# Side-chain replacements in a nanobody against a bacterial addiction module toxin

The starting design was a 118-residue nanobody (VHH), modelled with all three CDR loops against a bacterial addiction module toxin.

Target: MWEVLESRLCKRQLKRAPKEVVKQYEAWKEVVQASGPRALRLIPGYRDHALKGEWKGARSSYLTKKWRVLYVVEGDRFEVLVLEVNPHDY

Starting design: EVQLVESGGGLVQPGGSLRLSCAASGFTLDEYIMSWVRQAPGKGLEWIGRIFEPGFKNYNPSLKSLVTISRDNSKNTLYLQMNSLRAEDTATYYCARSEGFDAPMDYWGQGTTVTVSS

The predicted pose of the binder on its target:
């Protein structure tokens, strides 16, 4: 059983996010809680991937075309810490 | 009003250590991404590192072994611990805030000056 923890940064960002993004984020959390973070890689729409460079050690999933979840995994503790939920402008 | 005030700079001998502080007001530090940046005399800005959470920090690879970023949420204060200081670490040190991982730094302090010399 996996626990999803949320940083204060991501909590602030979620309060400002569109309702559709919040709905997609809740679905994302349910996948992690039920099946663990590796299950995200099995859902193509999330495009879940490891980040490189200065964000090395974190992973990203898409919630919508623009909005991403940035998170880290503490596998030994069965925990995921969500660092950020924010739009990304590539 | 958002303000960031750096302090703790001064003269330090080579090989010495120094802890800089950045007192924040007008916002809560742990709701934002906080960074340290420095500028040596006549040089451009050099990113030192940032903190999301105590367990997730990013550092400039060339400085990683020499610096540690921390924060004290009860004092709303960011810290930069610097060790094994060298003359090339002489610079003005700034703290800065950003709203997210792709966002630009939107508020900067005025800086605190560190001079490393004998």
């Amino acid at each position: 059983m996996w626990e999803v923890l949320e940083s204060r940064l991501c909590k602030r960002q979620l309060k400002r996010a569109p309702k559709e993004v919040v709905k997609q984020y809740e679905a994302w959390k349910e996948v992690v809680q039920a099946s663990g973070p590796r299950a995200l890689r099995l859902i193509p729409g999330y495009r879940d991937h490891a980040l490189k460079g200065e964000w090395k050690g974190a992973r990203s999933s898409y919630l919508t075309k623009k909005w991403r979840v940035l998170y880290v995994v503490e596998g030994d503790r069965f925990e995921v810490l969500v660092l950020e939920v924010n739009p990304h402008d590539y | 009003e958002v303000q960031l005030v750096e302090s703790g700079g001064g003269l330090v001998q080579p090989g010495g250590s120094l802890r800089l502080s950045c007192a924040a007001s007008g916002f809560t530090l742990d709701e934002y991404i906080m960074s340290w940046v420095r500028q040596a005399p006549g040089k451009g800005l050099e990113w030192i590192g940032r903190i999301f959470e105590p367990g997730f920090k990013n550092y400039n690879p060339s400085l990683k072994s020499l610096v540690t970023i921390s924060r004290d949420n009860s004092k709303n204060t960011l810290y930069l611990q610097m060790n094994s200081l060298r003359a090339e670490d002489t610079a003005t040190y700034y703290c800065a805030r950003s709203e997210g991982f792709d966002a630009p730094m939107d508020y900067w302090g005025q800086g605190t000056t560190v001079t490393v010399s004998s």

Numbering runs sequentially along each chain and follows no antibody scheme. In CDR1, D30 and E31 formed salt bridges with R8 on a target helix. In CDR2, R50 paired with target E54, while F52 and F56 covered a hydrophobic patch including target W55, V72 and L83. CDR3 placed E99 against target R12, and F101 among target W55, L70, E84 and H88.

All structures, and every verdict on whether binding rose, fell or held, were computed rather than measured. Each step started from the working design, the best variant up to that point.

## Step 1: E53D/G55R

The CDR2 pair E53D/G55R was favored by the calculation and entered the working design. The shorter aspartate kept its contact with target S7 and added L81. Arginine also lay against target L81, where glycine had made no steady contact. Better coverage of this leucine may explain the gain, although neither replacement can be credited alone.

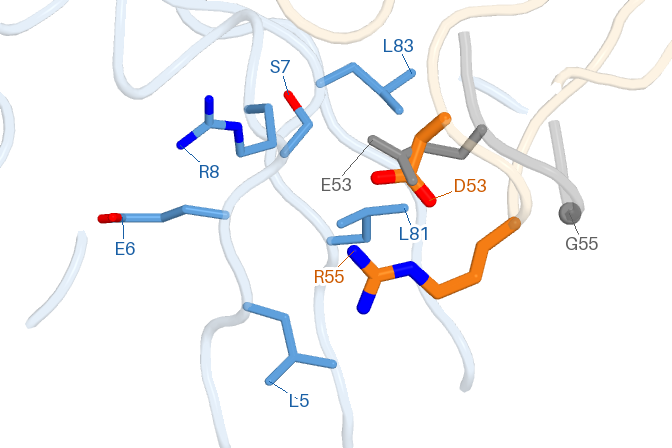
E53D/G55R near target S7 and L81, with old side chains gray, new ones orange and target residues blue. Only one of the repeated predictions is pictured each time, with dashes for its possible hydrogen bonds; only those that persist from model to model count as bonds in the text.

## Step 2: D30G/D53E

D30G/D53E came out behind in the prediction and was dropped. Glycine gave up the salt bridge to target R8 and a backbone hydrogen bond to L9, and binder E31 also lost its salt bridge. Glutamate at 53 no longer touched target S7. Weaker charge pairing is a plausible cause, but was not isolated.

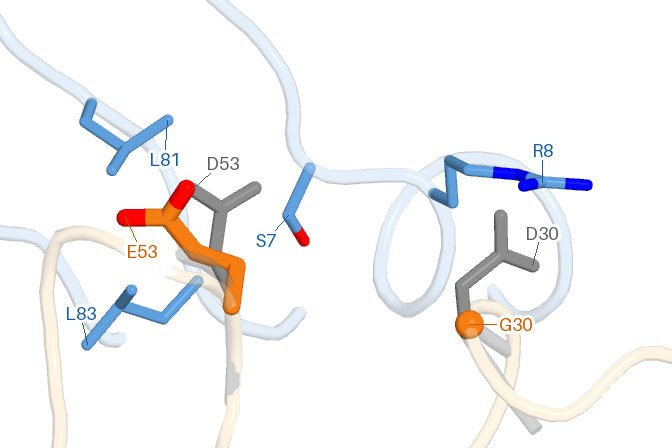
D30G/D53E beside target S7, R8 and L81.

## Step 3: D53Y

With D53Y, the modelled interface deteriorated sharply, so aspartate stayed. Tyrosine only grazed target S7 and L81. Binder R55 left that leucine and formed a salt bridge with target E74, close to the positive R77. The ring seems to have disturbed its neighbor while fitting poorly itself.

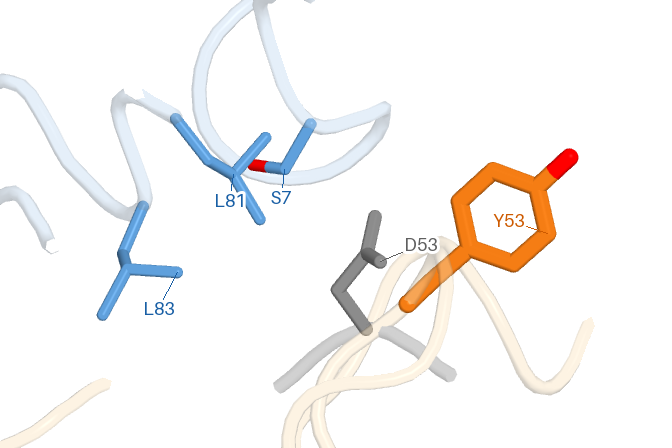
D53Y with target S7, L81 and L83.

## Step 4: F101Y

F101Y, in CDR3, left predicted binding about the same and was not adopted. Tyrosine preserved most of phenylalanine's contacts, including the backbone hydrogen bond to target E84, while exchanging target L51 for R68. The hydroxyl was apparently accommodated without net benefit.

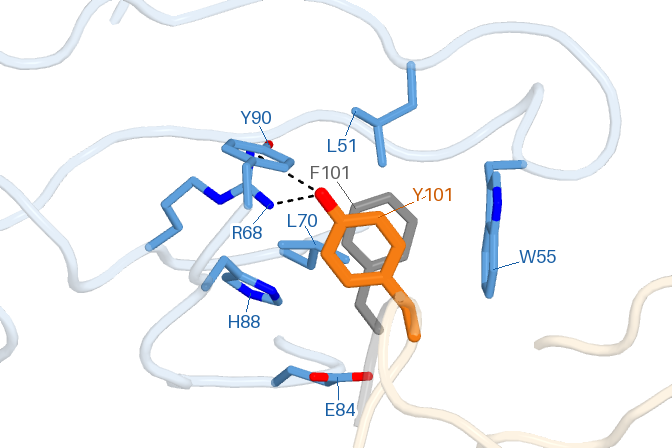
F101Y among target L51, W55, R68 and E84.

## Step 5: D53W

D53W was predicted to impair binding and was discarded. Tryptophan reached target L5 and E6 as well as S7 and L81, but binder D30 lost its hold on target R8, and binder E31 no longer rested against R12. Broader contact in CDR2 appears to have come at CDR1's expense.

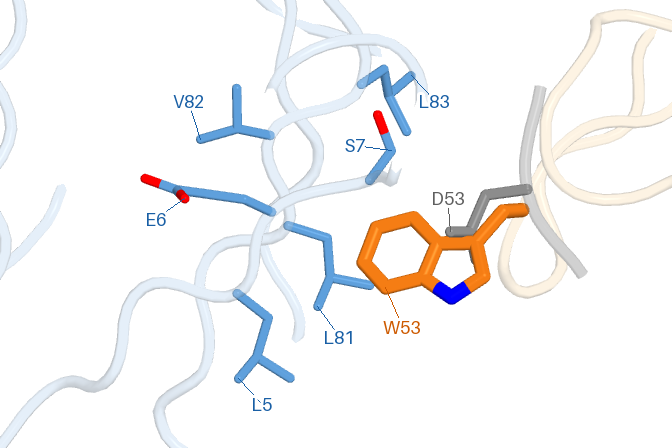
D53W near target L5, E6, S7 and L81.

## Step 6: D102Y

The calculation was indifferent to D102Y in CDR3, and aspartate remained. It had only brushed target H88 and Y90, whereas tyrosine settled against H88. This closer contact with a target loop apparently added little.

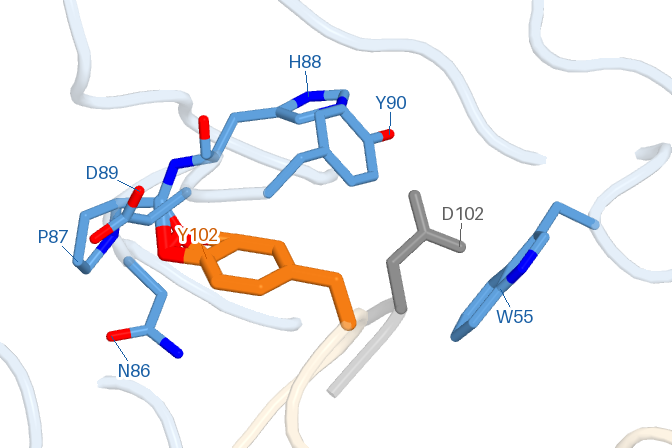
D102Y beside target H88 and Y90.

## Step 7: R55I

R55I was strongly disfavored by the calculation and was set aside. Arginine had lain along target L81, but isoleucine found no steady partner, and binder D53 lost that leucine too. Hydrophobicity alone thus seems insufficient here: arginine's long, flexible chain may reach a surface that a short, branched one cannot.

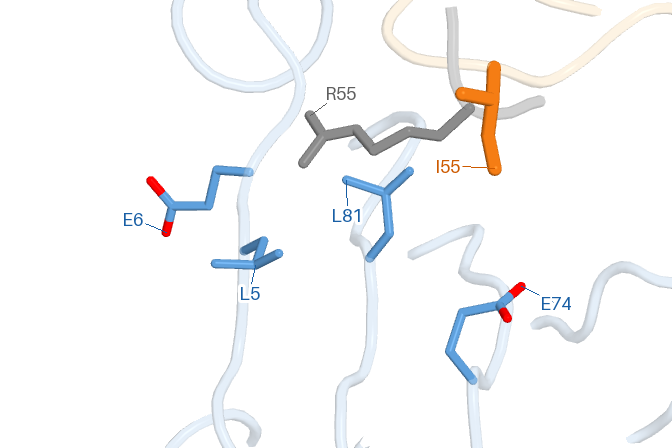
R55I with target L5, E74 and L81.

## Step 8: F56V

F56V, in CDR2, made the nanobody less likely to bind, by the model, so phenylalanine was kept. Its ring had spanned A58, V72 and L83 on the target's strands. Valine reached only L83 and was probably too small to cover the patch.

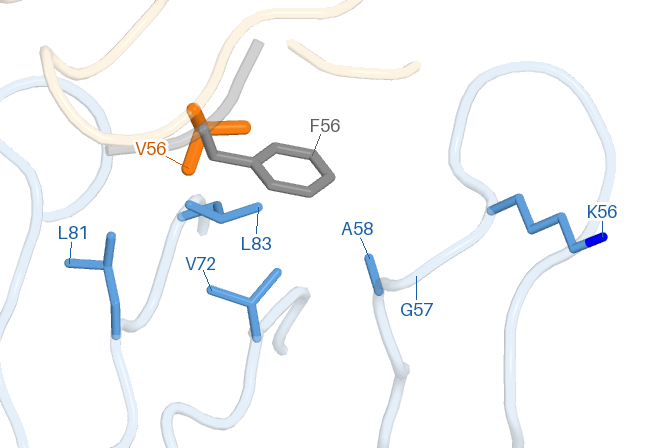
F56V near target A58, V72 and L83.

## Step 9: E31L/D53W

E31L/D53W fell far behind in the prediction and was rejected. The complex could not be modelled reliably, so its contacts are unknown. Leucine cannot reproduce glutamate's salt bridge with target R8, and D53W had already been unfavorable alone, but the source of so large a decline remains uncertain.

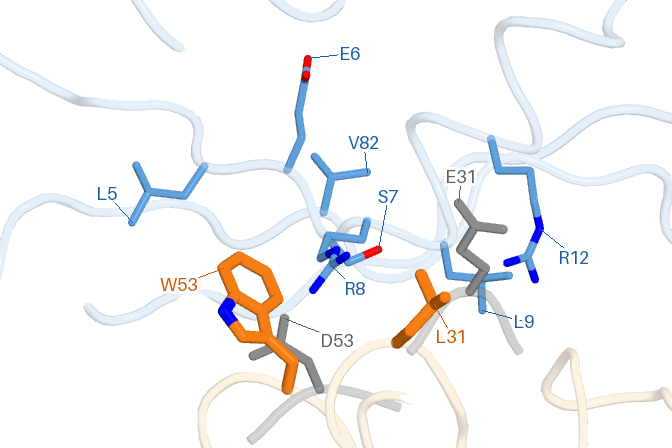
E31L/D53W with target S7, R8 and R12.

## Step 10: F101R

F101R was predicted to improve binding and joined the working design. Arginine kept the contacts with target W55, L70 and E84, including the backbone hydrogen bond, but gave up L51 and H88. Elsewhere, binder F52 gained target L9. An aromatic ring was evidently dispensable at 101, though these contacts do not clearly explain the improvement.

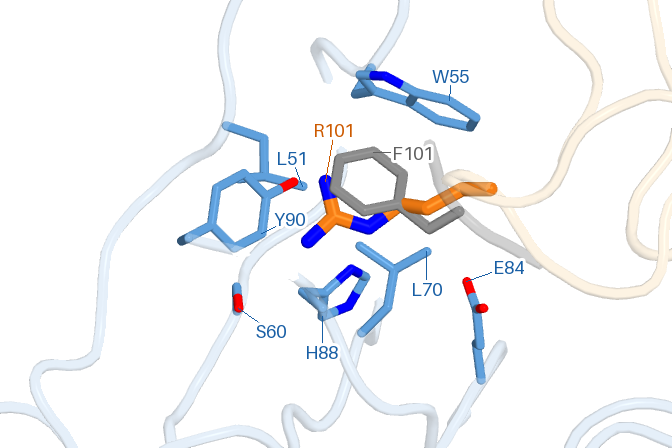
F101R among target W55, L70, E84 and H88.

## Step 11: E31Q

E31Q came out level in the prediction and was not carried forward. Glutamine lost the salt bridge to target R8, yet still lay against R8 and R12 and kept the backbone hydrogen bond to R12. Shape may matter more than charge at this position.

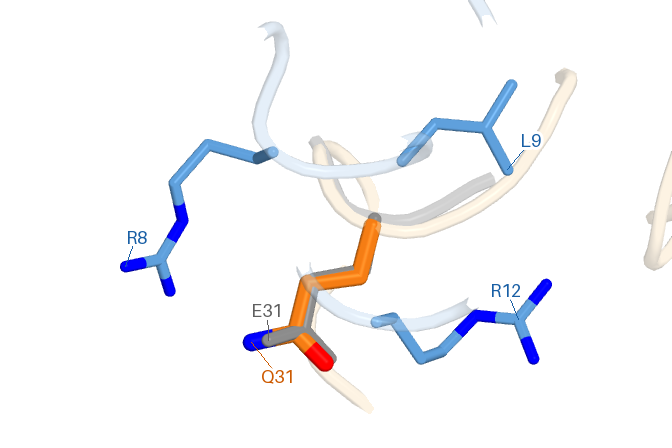
E31Q beside target R8, L9 and R12.

## Step 12: D30E

After D30E, the modelled interface was about as good as before, and the working design stood. The longer acid retained the salt bridge with target R8, while the backbone hydrogen bond to target L9 disappeared at no evident cost. Either carboxylate seemed adequate.

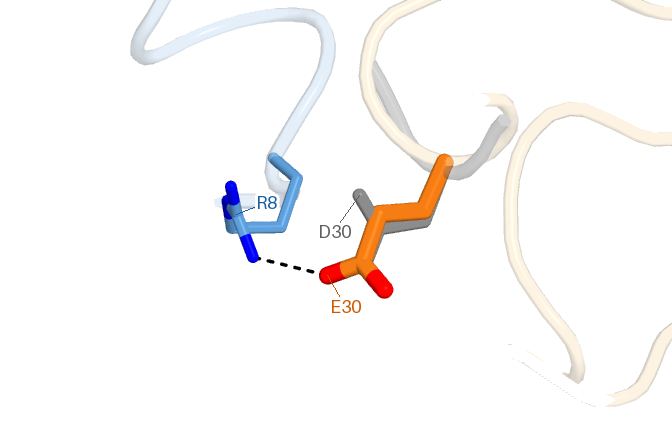
D30E next to target R8.

## Step 13: I33P/R50Y

The calculation disfavored I33P/R50Y, and neither replacement was kept. Proline in CDR1 still touched target L9. Tyrosine in CDR2 stayed against target W55 but traded the salt bridge with E54 for packing and a hydrogen bond to its backbone. Either the lost charge pair or proline's backbone constraint could be responsible.

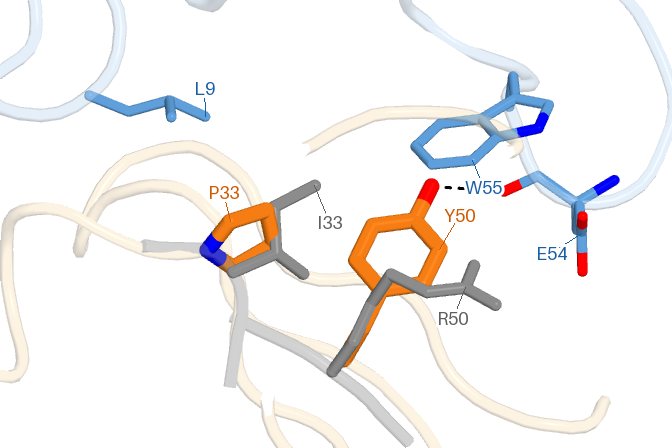
I33P/R50Y with target L9, E54 and W55.

## Step 14: F56M

The modelled interface deteriorated with F56M, which was dropped. Methionine touched target W55 and L83 but let go of A58 and V72, and binder F52 lost target L9 and L83. Together with the valine result, this suggests that a broad, flat ring suits the patch better than an aliphatic chain.

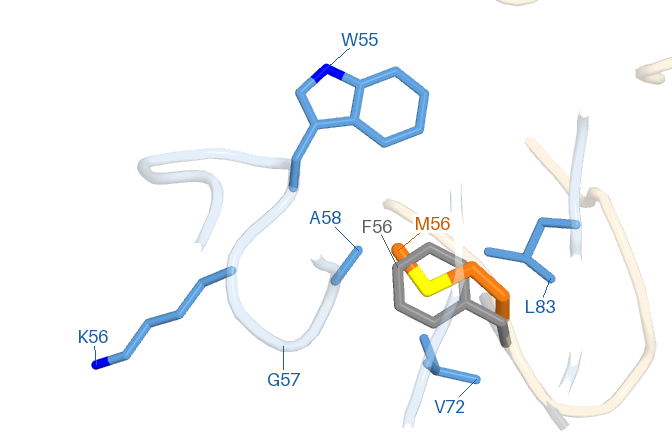
F56M near target W55, A58, V72 and L83.

## Step 15: N58R/D102V

N58R/D102V made little difference to predicted binding and was not adopted. In CDR2, arginine kept asparagine's hydrogen bond to the target E54 backbone, added another to K56, and leaned on E54 and W55. Valine exchanged a hydrogen bond to target H88 for packing against H88 and Y90. The effects may have been small or may have cancelled.

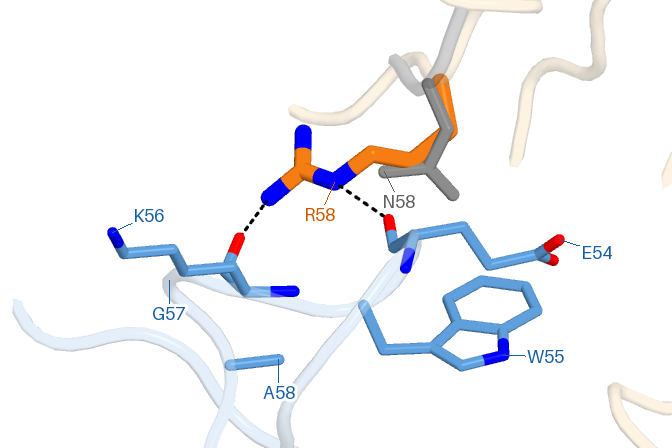
N58R beside target E54, W55 and K56.

## Step 16: F52V

F52V, in CDR2, came out ahead in the prediction and was taken into the working design. Valine retained target W55 and L83 but lost L9 and L70. Meanwhile, binder I33 gained target W55, binder D53 gained S7, and binder F56 gained G57. A smaller side chain may have let its neighbors settle closer to the toxin.

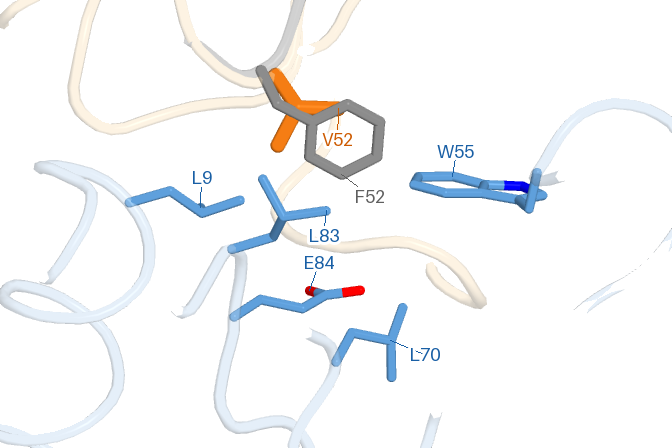
F52V among target L9, W55, L70 and L83.

## Step 17: T28S

T28S, in CDR1, was neutral in the calculation, and threonine stayed. It had only skimmed target R8, and serine made no lasting contact, consistent with a position at the rim of the interface.

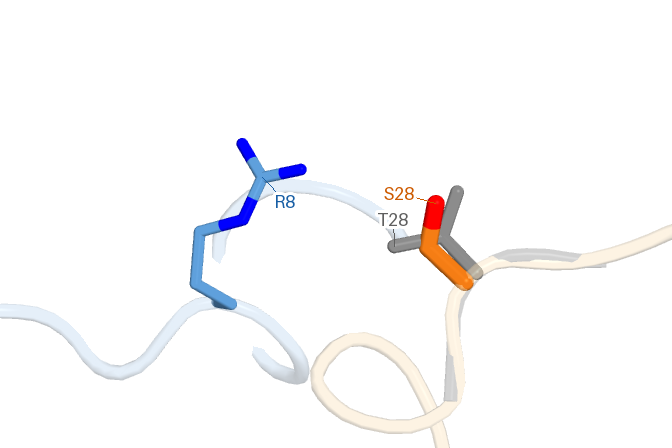
T28S with target R8.

## Step 18: E31A/D53Q

E31A/D53Q was predicted to impair binding and was not retained. Alanine kept the backbone hydrogen bond to target R12 but lost the packing against R8 and R12. Glutamine exchanged target S7 for L83, and binder R55 came off target L81. Either site could account for the decline.

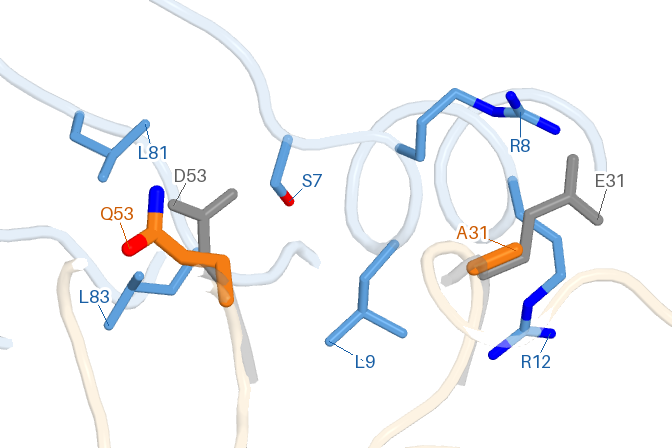
E31A/D53Q near target S7, R8, R12 and L81.

## The resulting design: F52V/E53D/G55R/F101R

The best variant combined the replacements from steps 1, 10 and 16. It finished far ahead of the starting design in the prediction, with a confidently modelled interface.

Final design: EVQLVESGGGLVQPGGSLRLSCAASGFTLDEYIMSWVRQAPGKGLEWIGRIVDPRFKNYNPSLKSLVTISRDNSKNTLYLQMNSLRAEDTATYYCARSEGRDAPMDYWGQGTTVTVSS

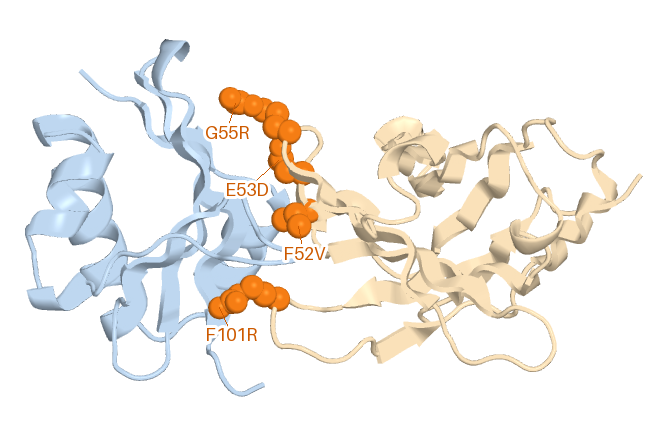
The whole final complex, with the target pale blue, the binder pale orange and side chains that differ from the start as orange spheres.

## What this target wants from a binder

Along the target's basic helix, the predictions favor an acid at binder position 30 to pair with target R8. Position 31 accepts glutamate or glutamine, both long enough to lie against target R8 and R12.

Over the target's strands and W55, they favor a compact valine at binder position 52 and a phenylalanine ring at 56. Target L81 was best served by a short aspartate at 53 and a long arginine at 55, which also paired with target E79 in the final model. Binder R50 supplied a counter-charge to target E54, although its contribution was never isolated.

In CDR3, arginine was preferred to an aromatic ring at 101, despite lying near target R68 in the final model. The backbone hydrogen bond to target E84 persisted with every residue tried there. Binder positions 28, 58 and 102 tolerated the replacements tested.

The predictions argue against aromatic bulk at binder position 53, isoleucine at 55, and valine or methionine at 56. Added contacts alone were a poor guide to predicted binding, so a replacement is best judged together with its effects on neighboring side chains.